Nanobody substitutions against an HTH arsR-type domain-containing protein

The target, from the Terrabacteria group: MEVEPGVAAAAELFKILGSEPRLTLLRFIRTAPSTVGTIADATGMSQPLVSQHLRTLRQAGLVAATRSGKEMTYRLSDDHVAHVIDDAIAHTQEPRTAASAHPPQTTTEHHRTKDTP

The starting nanobody, numbered sequentially along its chain: QVQLQESGGGLVQAGSSLRLACAATGSSLEINVMGWYRQAPGKQRGMVAIITRSGKEHYADSVKGRFTISRDNAKNTVYLQMNSLKPEDTATYYCHAVTRSGGRGYYGLDFYWGQGTQVTVSS

All structures and outcomes here are model predictions, and experiments might show different effects on binding.

How does T52->L + V98->Y + F111->L compare with the starting design? It ranks far lower. In the starting binder, T52 in CDR2 rests against target T38 and D41 and hydrogen-bonds to D41, which a leucine side chain cannot do. In CDR3, V98 grazes target F28, while F111 lies against R27 and F28. The candidate cannot be placed reliably on the target, so its contacts are unknown and no single substitution can be blamed. The starting design remains the incumbent, the best so far.

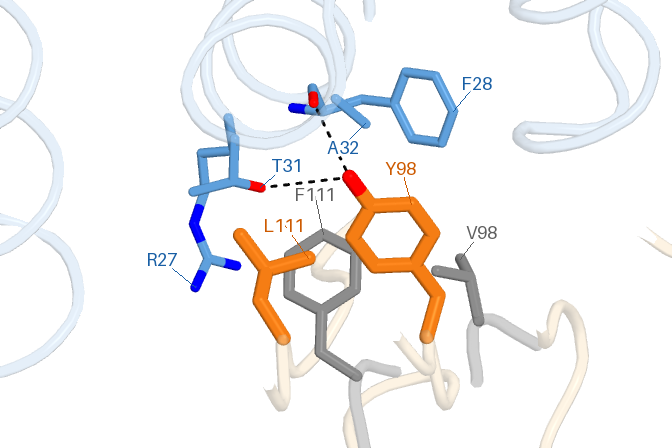
F111->L and V98->Y near target R27, F28, T31 and A32, with old side chains gray, new ones orange and target residues blue. Dashes in these pictures mark polar contacts in a single prediction; the description keeps to bonds found in a majority of the models.

What does N32->P + S54->K + K56->R do? It is predicted to bind more tightly and becomes the incumbent. In CDR1, proline gives up N32's hydrogen bonds to the backbone of target D41 and A42 but still touches A42. In CDR2, K54 replaces serine's hydrogen bond to D41 with a salt bridge, and R56 keeps lysine's salt bridge to D41 and contact with G37. Binder H58 gains a hydrogen bond to target T38, and binder R100 shifts its bonding from the backbone of T43 to that of D41 and A42. More positive charge beside the acidic D41 plausibly helps, although the substitutions are not tested separately.

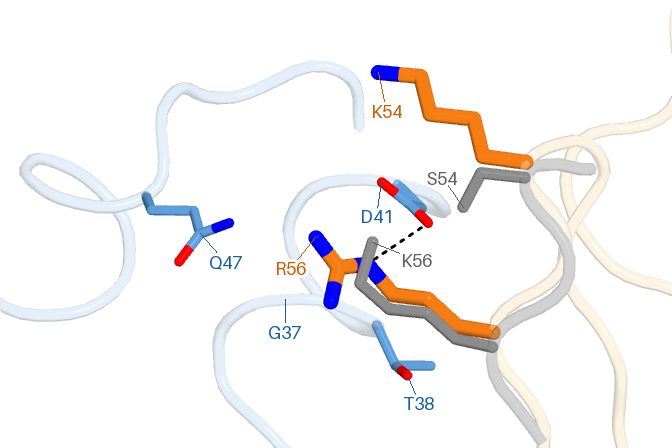
K56->R and S54->K with target G37, T38, D41 and Q47.

What happens with H58->E in CDR2? Predicted binding is stronger, and the substitution is carried forward. Histidine already touches target S34 and hydrogen-bonds to T35 and T38. Glutamate keeps these interactions and adds a bond to the T35 backbone, while the binder's framework M47 settles against target A32. A carboxylate probably suits this site because it can accept hydrogen bonds from both threonine hydroxyls and backbone NH.

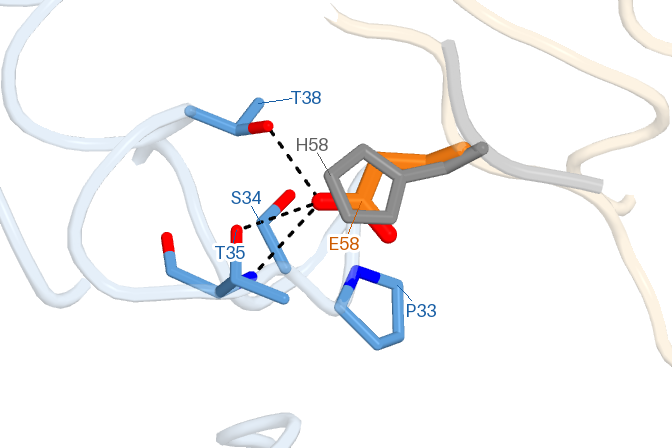
H58->E with target P33, S34, T35 and T38.

How does R56->D + L109->D + F111->L fare? It ranks far below the incumbent. The binder shifts, and D56 puts a negative charge beside target D41 where there was a salt bridge. In CDR3, L109 had nestled against target T24, F28 and T43, with a backbone hydrogen bond to R27, whereas D109 only brushes Q93. L111 hardly reaches R27. Charge repulsion and lost hydrophobic contact are both likely costs, but their shares are unknown.

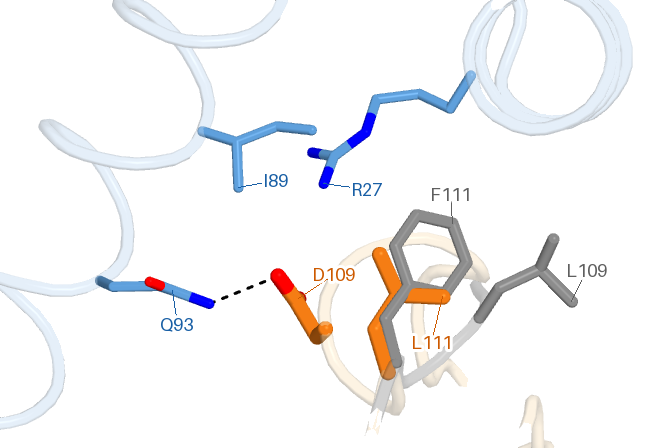
L109->D and F111->L, superposed, with target R27, I89 and Q93.

Does F111->Y alone change the picture? It is predicted to be harmless, with no clear gain, so F111 stays. Tyrosine keeps the contact with target R27 and adds a hydrogen bond to the F28 backbone, while binder L109 loses its backbone bond to R27. The two effects may offset each other.

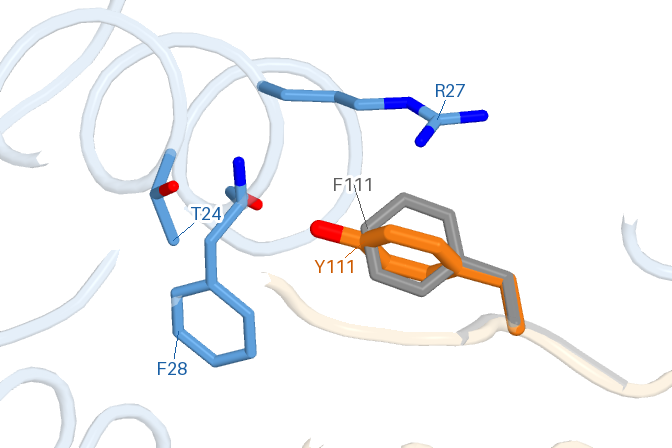
F111->Y, superposed, with target T24, R27 and F28.

What is the effect of V33->R in CDR1? It is predicted to be very harmful. Valine sits against the nonpolar target residues F28 and A42. Arginine still touches F28 and hydrogen-bonds to its backbone and to T31 and S34, but the binder moves. Binder T52 loses its hold on target T38 and D41, and M47 leaves A32. New contacts, including a salt bridge from binder R56 to target E71, do not make up the difference. The long, charged side chain probably cannot fit here without disturbing the surrounding interface.

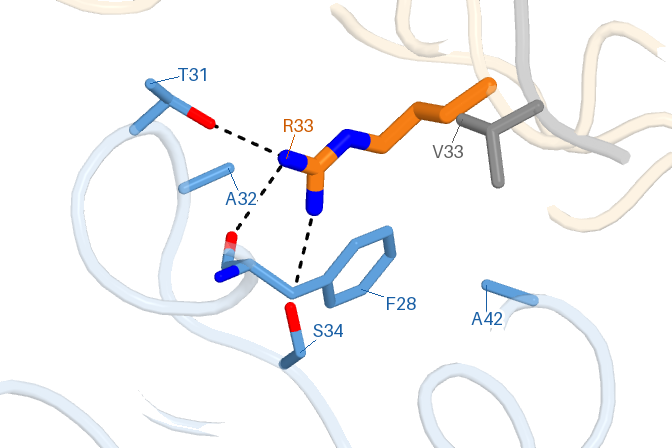
V33->R with target F28, T31, A32, S34 and A42.

Where does E30->P + E58->N + F111->D rank? It ranks far lower. Position 30 in CDR1 has no lasting target contact with either residue. N58 exchanges glutamate's network with target S34, T35 and T38 for a hydrogen bond to the P33 backbone, and D111 leaves R27 despite their opposite charges. Binder P32 also loses touch with A42, and L109 loses its backbone bond to R27. Losses at both 58 and 111 could explain the drop, though an effect of proline on the loop cannot be excluded.

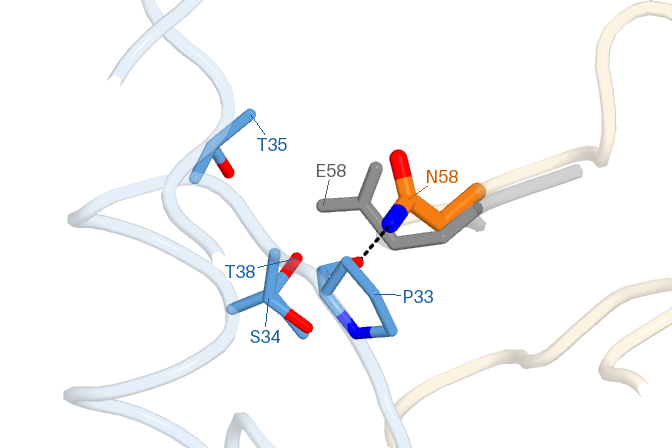
E58->N with target P33, S34, T35 and T38.

What about G108->A in CDR3? Predicted binding is about the same, and the incumbent stays. Glycine only skims target T24, and alanine makes no persistent contact. Binder Y107 loses touch with target E20, apparently at little cost.

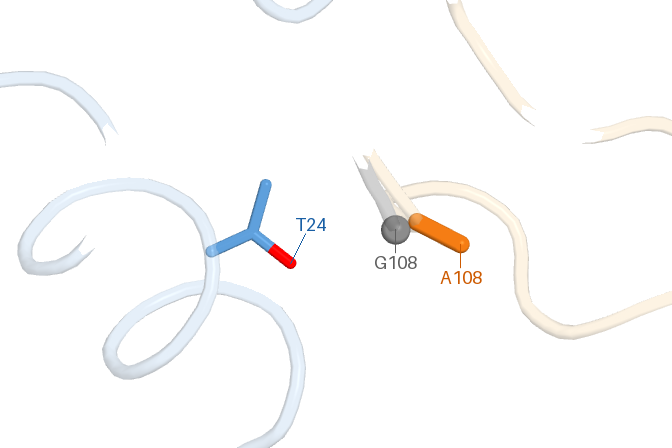
G108->A with target T24.

How does Y106->Q in CDR3 compare? It ranks level with the incumbent and is not kept. Tyrosine's faint contact with target E20 disappears, as does that of its neighbor Y107. This edge of the interface seems to contribute little.

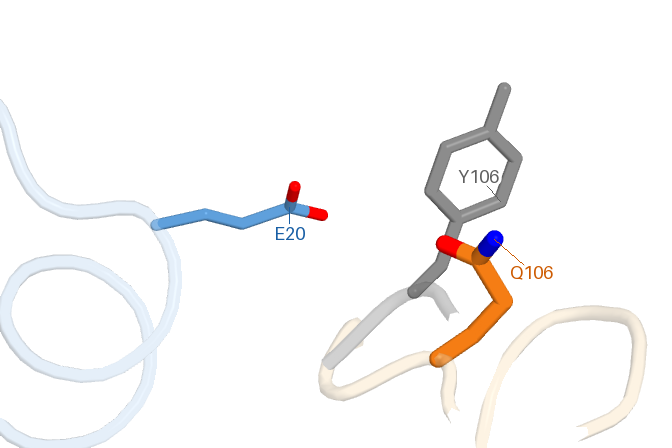
Y106->Q with target E20.

What follows from Y107->L in CDR3? It is predicted to be harmless, though no improvement, so Y107 remains. Tyrosine lies across target E20, P21, T24 and M45, while leucine retains only the backbone hydrogen bond to T24. The contacts do not explain why losing so much costs so little. The main chain may matter more here than the ring.

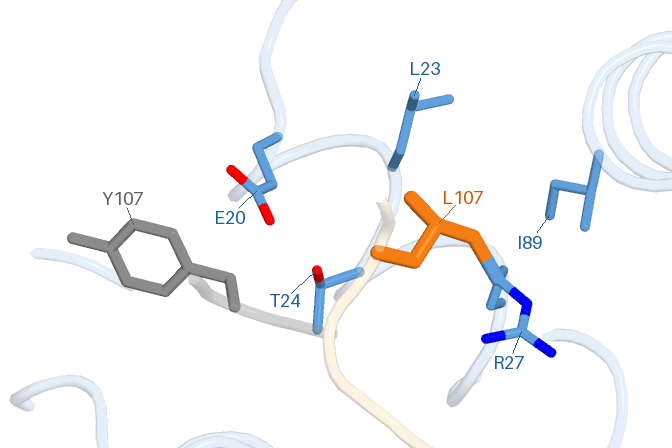
Y107->L, superposed, with target E20, L23, T24, R27 and I89.

How does E58->D turn out? It is predicted to bind more weakly, so E58 stays. Aspartate keeps the hydrogen bond to target T38 but loses the bonds to T35 and the contact with S34. It has the same charge and is one carbon shorter, which suggests that reach matters at this position.

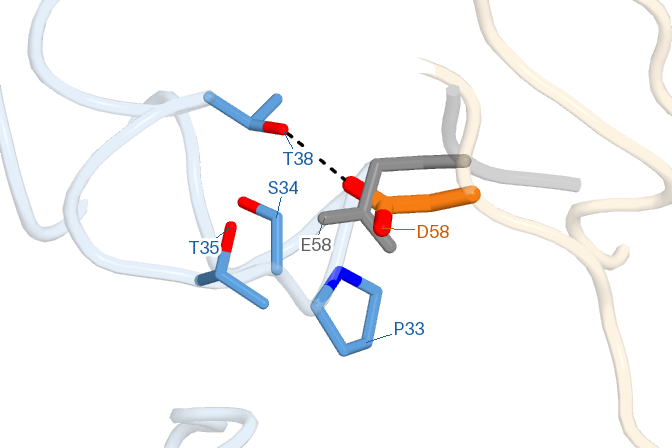
E58->D with target P33, S34, T35 and T38.

What comes of I50->T + R56->W + L109->F? The candidate ranks far lower. In the incumbent, I50 in CDR2 lightly contacts target F28, A32, S34 and T38, R56 pairs with D41, and L109 fits against T24, F28 and T43. The substitutions make position 50 more polar, remove the charge at 56 and add bulk at 56 and 109. No dependable binding arrangement emerges, so the cause remains unclear.

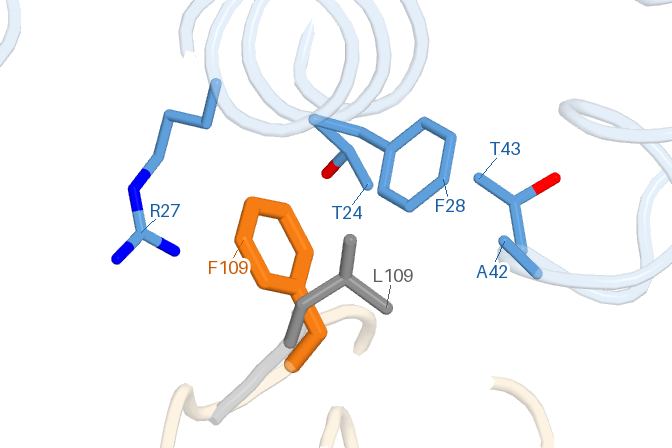
L109->F, superposed on the incumbent's pose, with target T24, R27, F28, A42 and T43.

How does V33->I + Y106->F + F111->I perform? Predicted binding is weaker. I33 keeps valine's contacts with target F28 and A42, and F106 sits more firmly against E20. However, I111 no longer reaches R27, and binder L109 loses its backbone bond to that residue. Losing the ring at 111 is a plausible cause, but this combination does not isolate it.

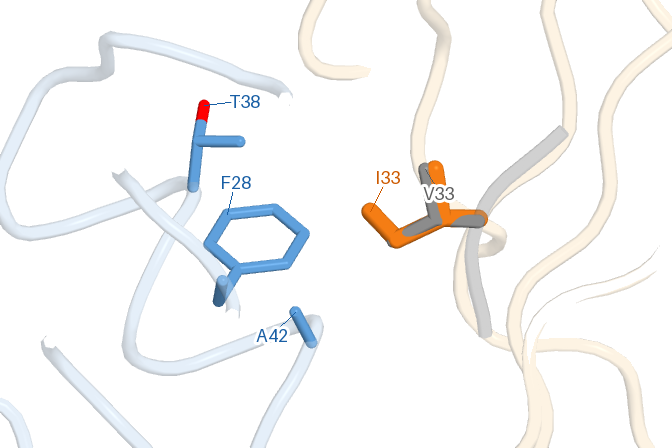
V33->I with target F28, T38 and A42.

What does R56->N do on its own? It ranks about the same, and R56 is retained. Asparagine replaces the salt bridge to target D41 with a hydrogen bond and touches T38 instead of G37. A neutral polar partner for D41 appears sufficient here.

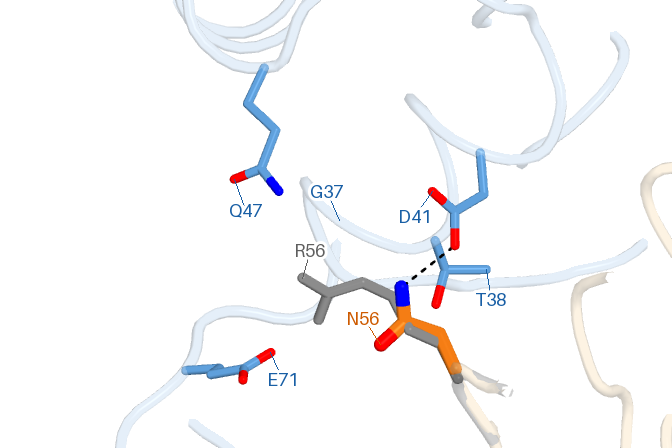
R56->N with target G37, T38, D41, Q47 and E71.

And how does R56->Y fare? Predicted binding is essentially unchanged, so the incumbent stands. The ring lies against target G37, T38 and D41, and binder K54 gains a backbone hydrogen bond to D41. These contacts may compensate for the missing salt bridge, again suggesting that position 56 need not be positive.

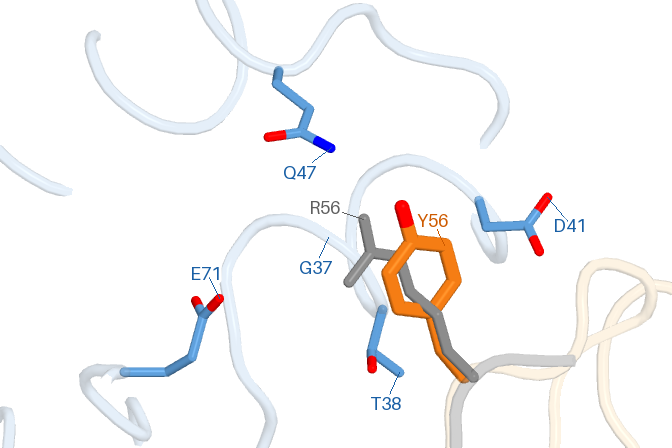
R56->Y with target G37, T38, D41, Q47 and E71.

What is the result of Y106->T? It is predicted to be harmless but brings no benefit. Like tyrosine, threonine only grazes target E20. Together with the glutamine result, this suggests that position 106 needs no aromatic ring.

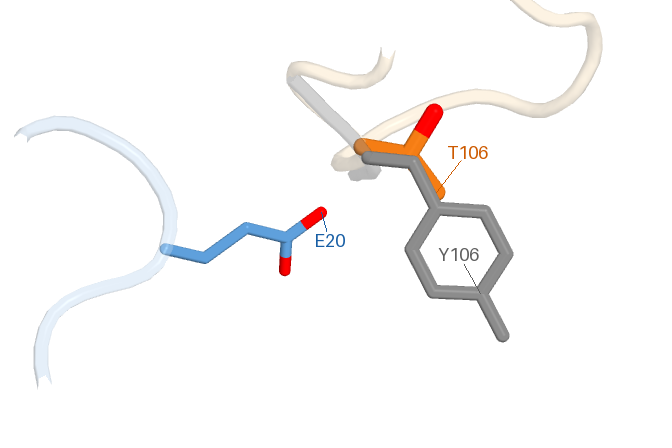
Y106->T with target E20.

The best design overall carries N32->P + S54->K + K56->R + H58->E. It ranks far higher than the starting design, and its interface is predicted with confidence.

Its sequence: QVQLQESGGGLVQAGSSLRLACAATGSSLEIPVMGWYRQAPGKQRGMVAIITRKGREEYADSVKGRFTISRDNAKNTVYLQMNSLKPEDTATYYCHAVTRSGGRGYYGLDFYWGQGTQVTVSS

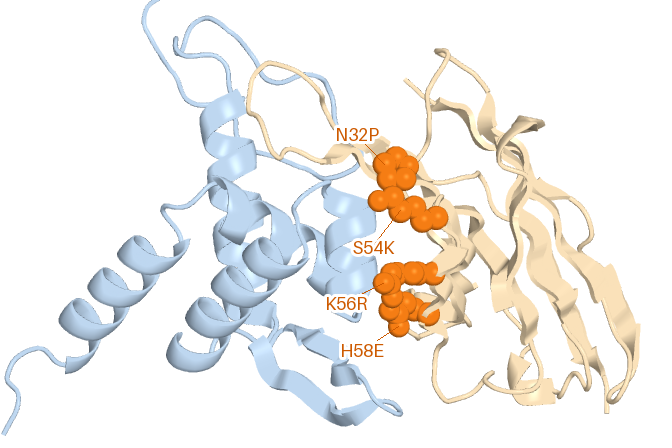
The whole final complex, with the target pale blue, the binder pale orange and side chains that differ from the start shown as orange spheres.

What does this target want from a binder? The predictions favor a polar CDR2 facing target S34, T35, T38 and D41. The clearest preference is for glutamate at binder position 58, long enough to bond with both threonines. T52, K54, R56 and CDR3's R100 surround target D41, and position 56 also accepts asparagine or tyrosine.

Beside this polar patch, the predictions favor compact hydrophobic side chains against target F28, as in binder V33 and L109, and phenylalanine or tyrosine at 111 against R27, although the evidence for 109 and for needing a ring at 111 comes from combined substitutions. Framework Y37 and M47 add contacts with target T31 and A32, while binder positions 106 to 108 tolerate the single substitutions tried.

The predictions argue against arginine at 33 and a shorter side chain at 58 and, less certainly, against negative charge beside target D41 or in place of the hydrophobic residues at 109 and 111.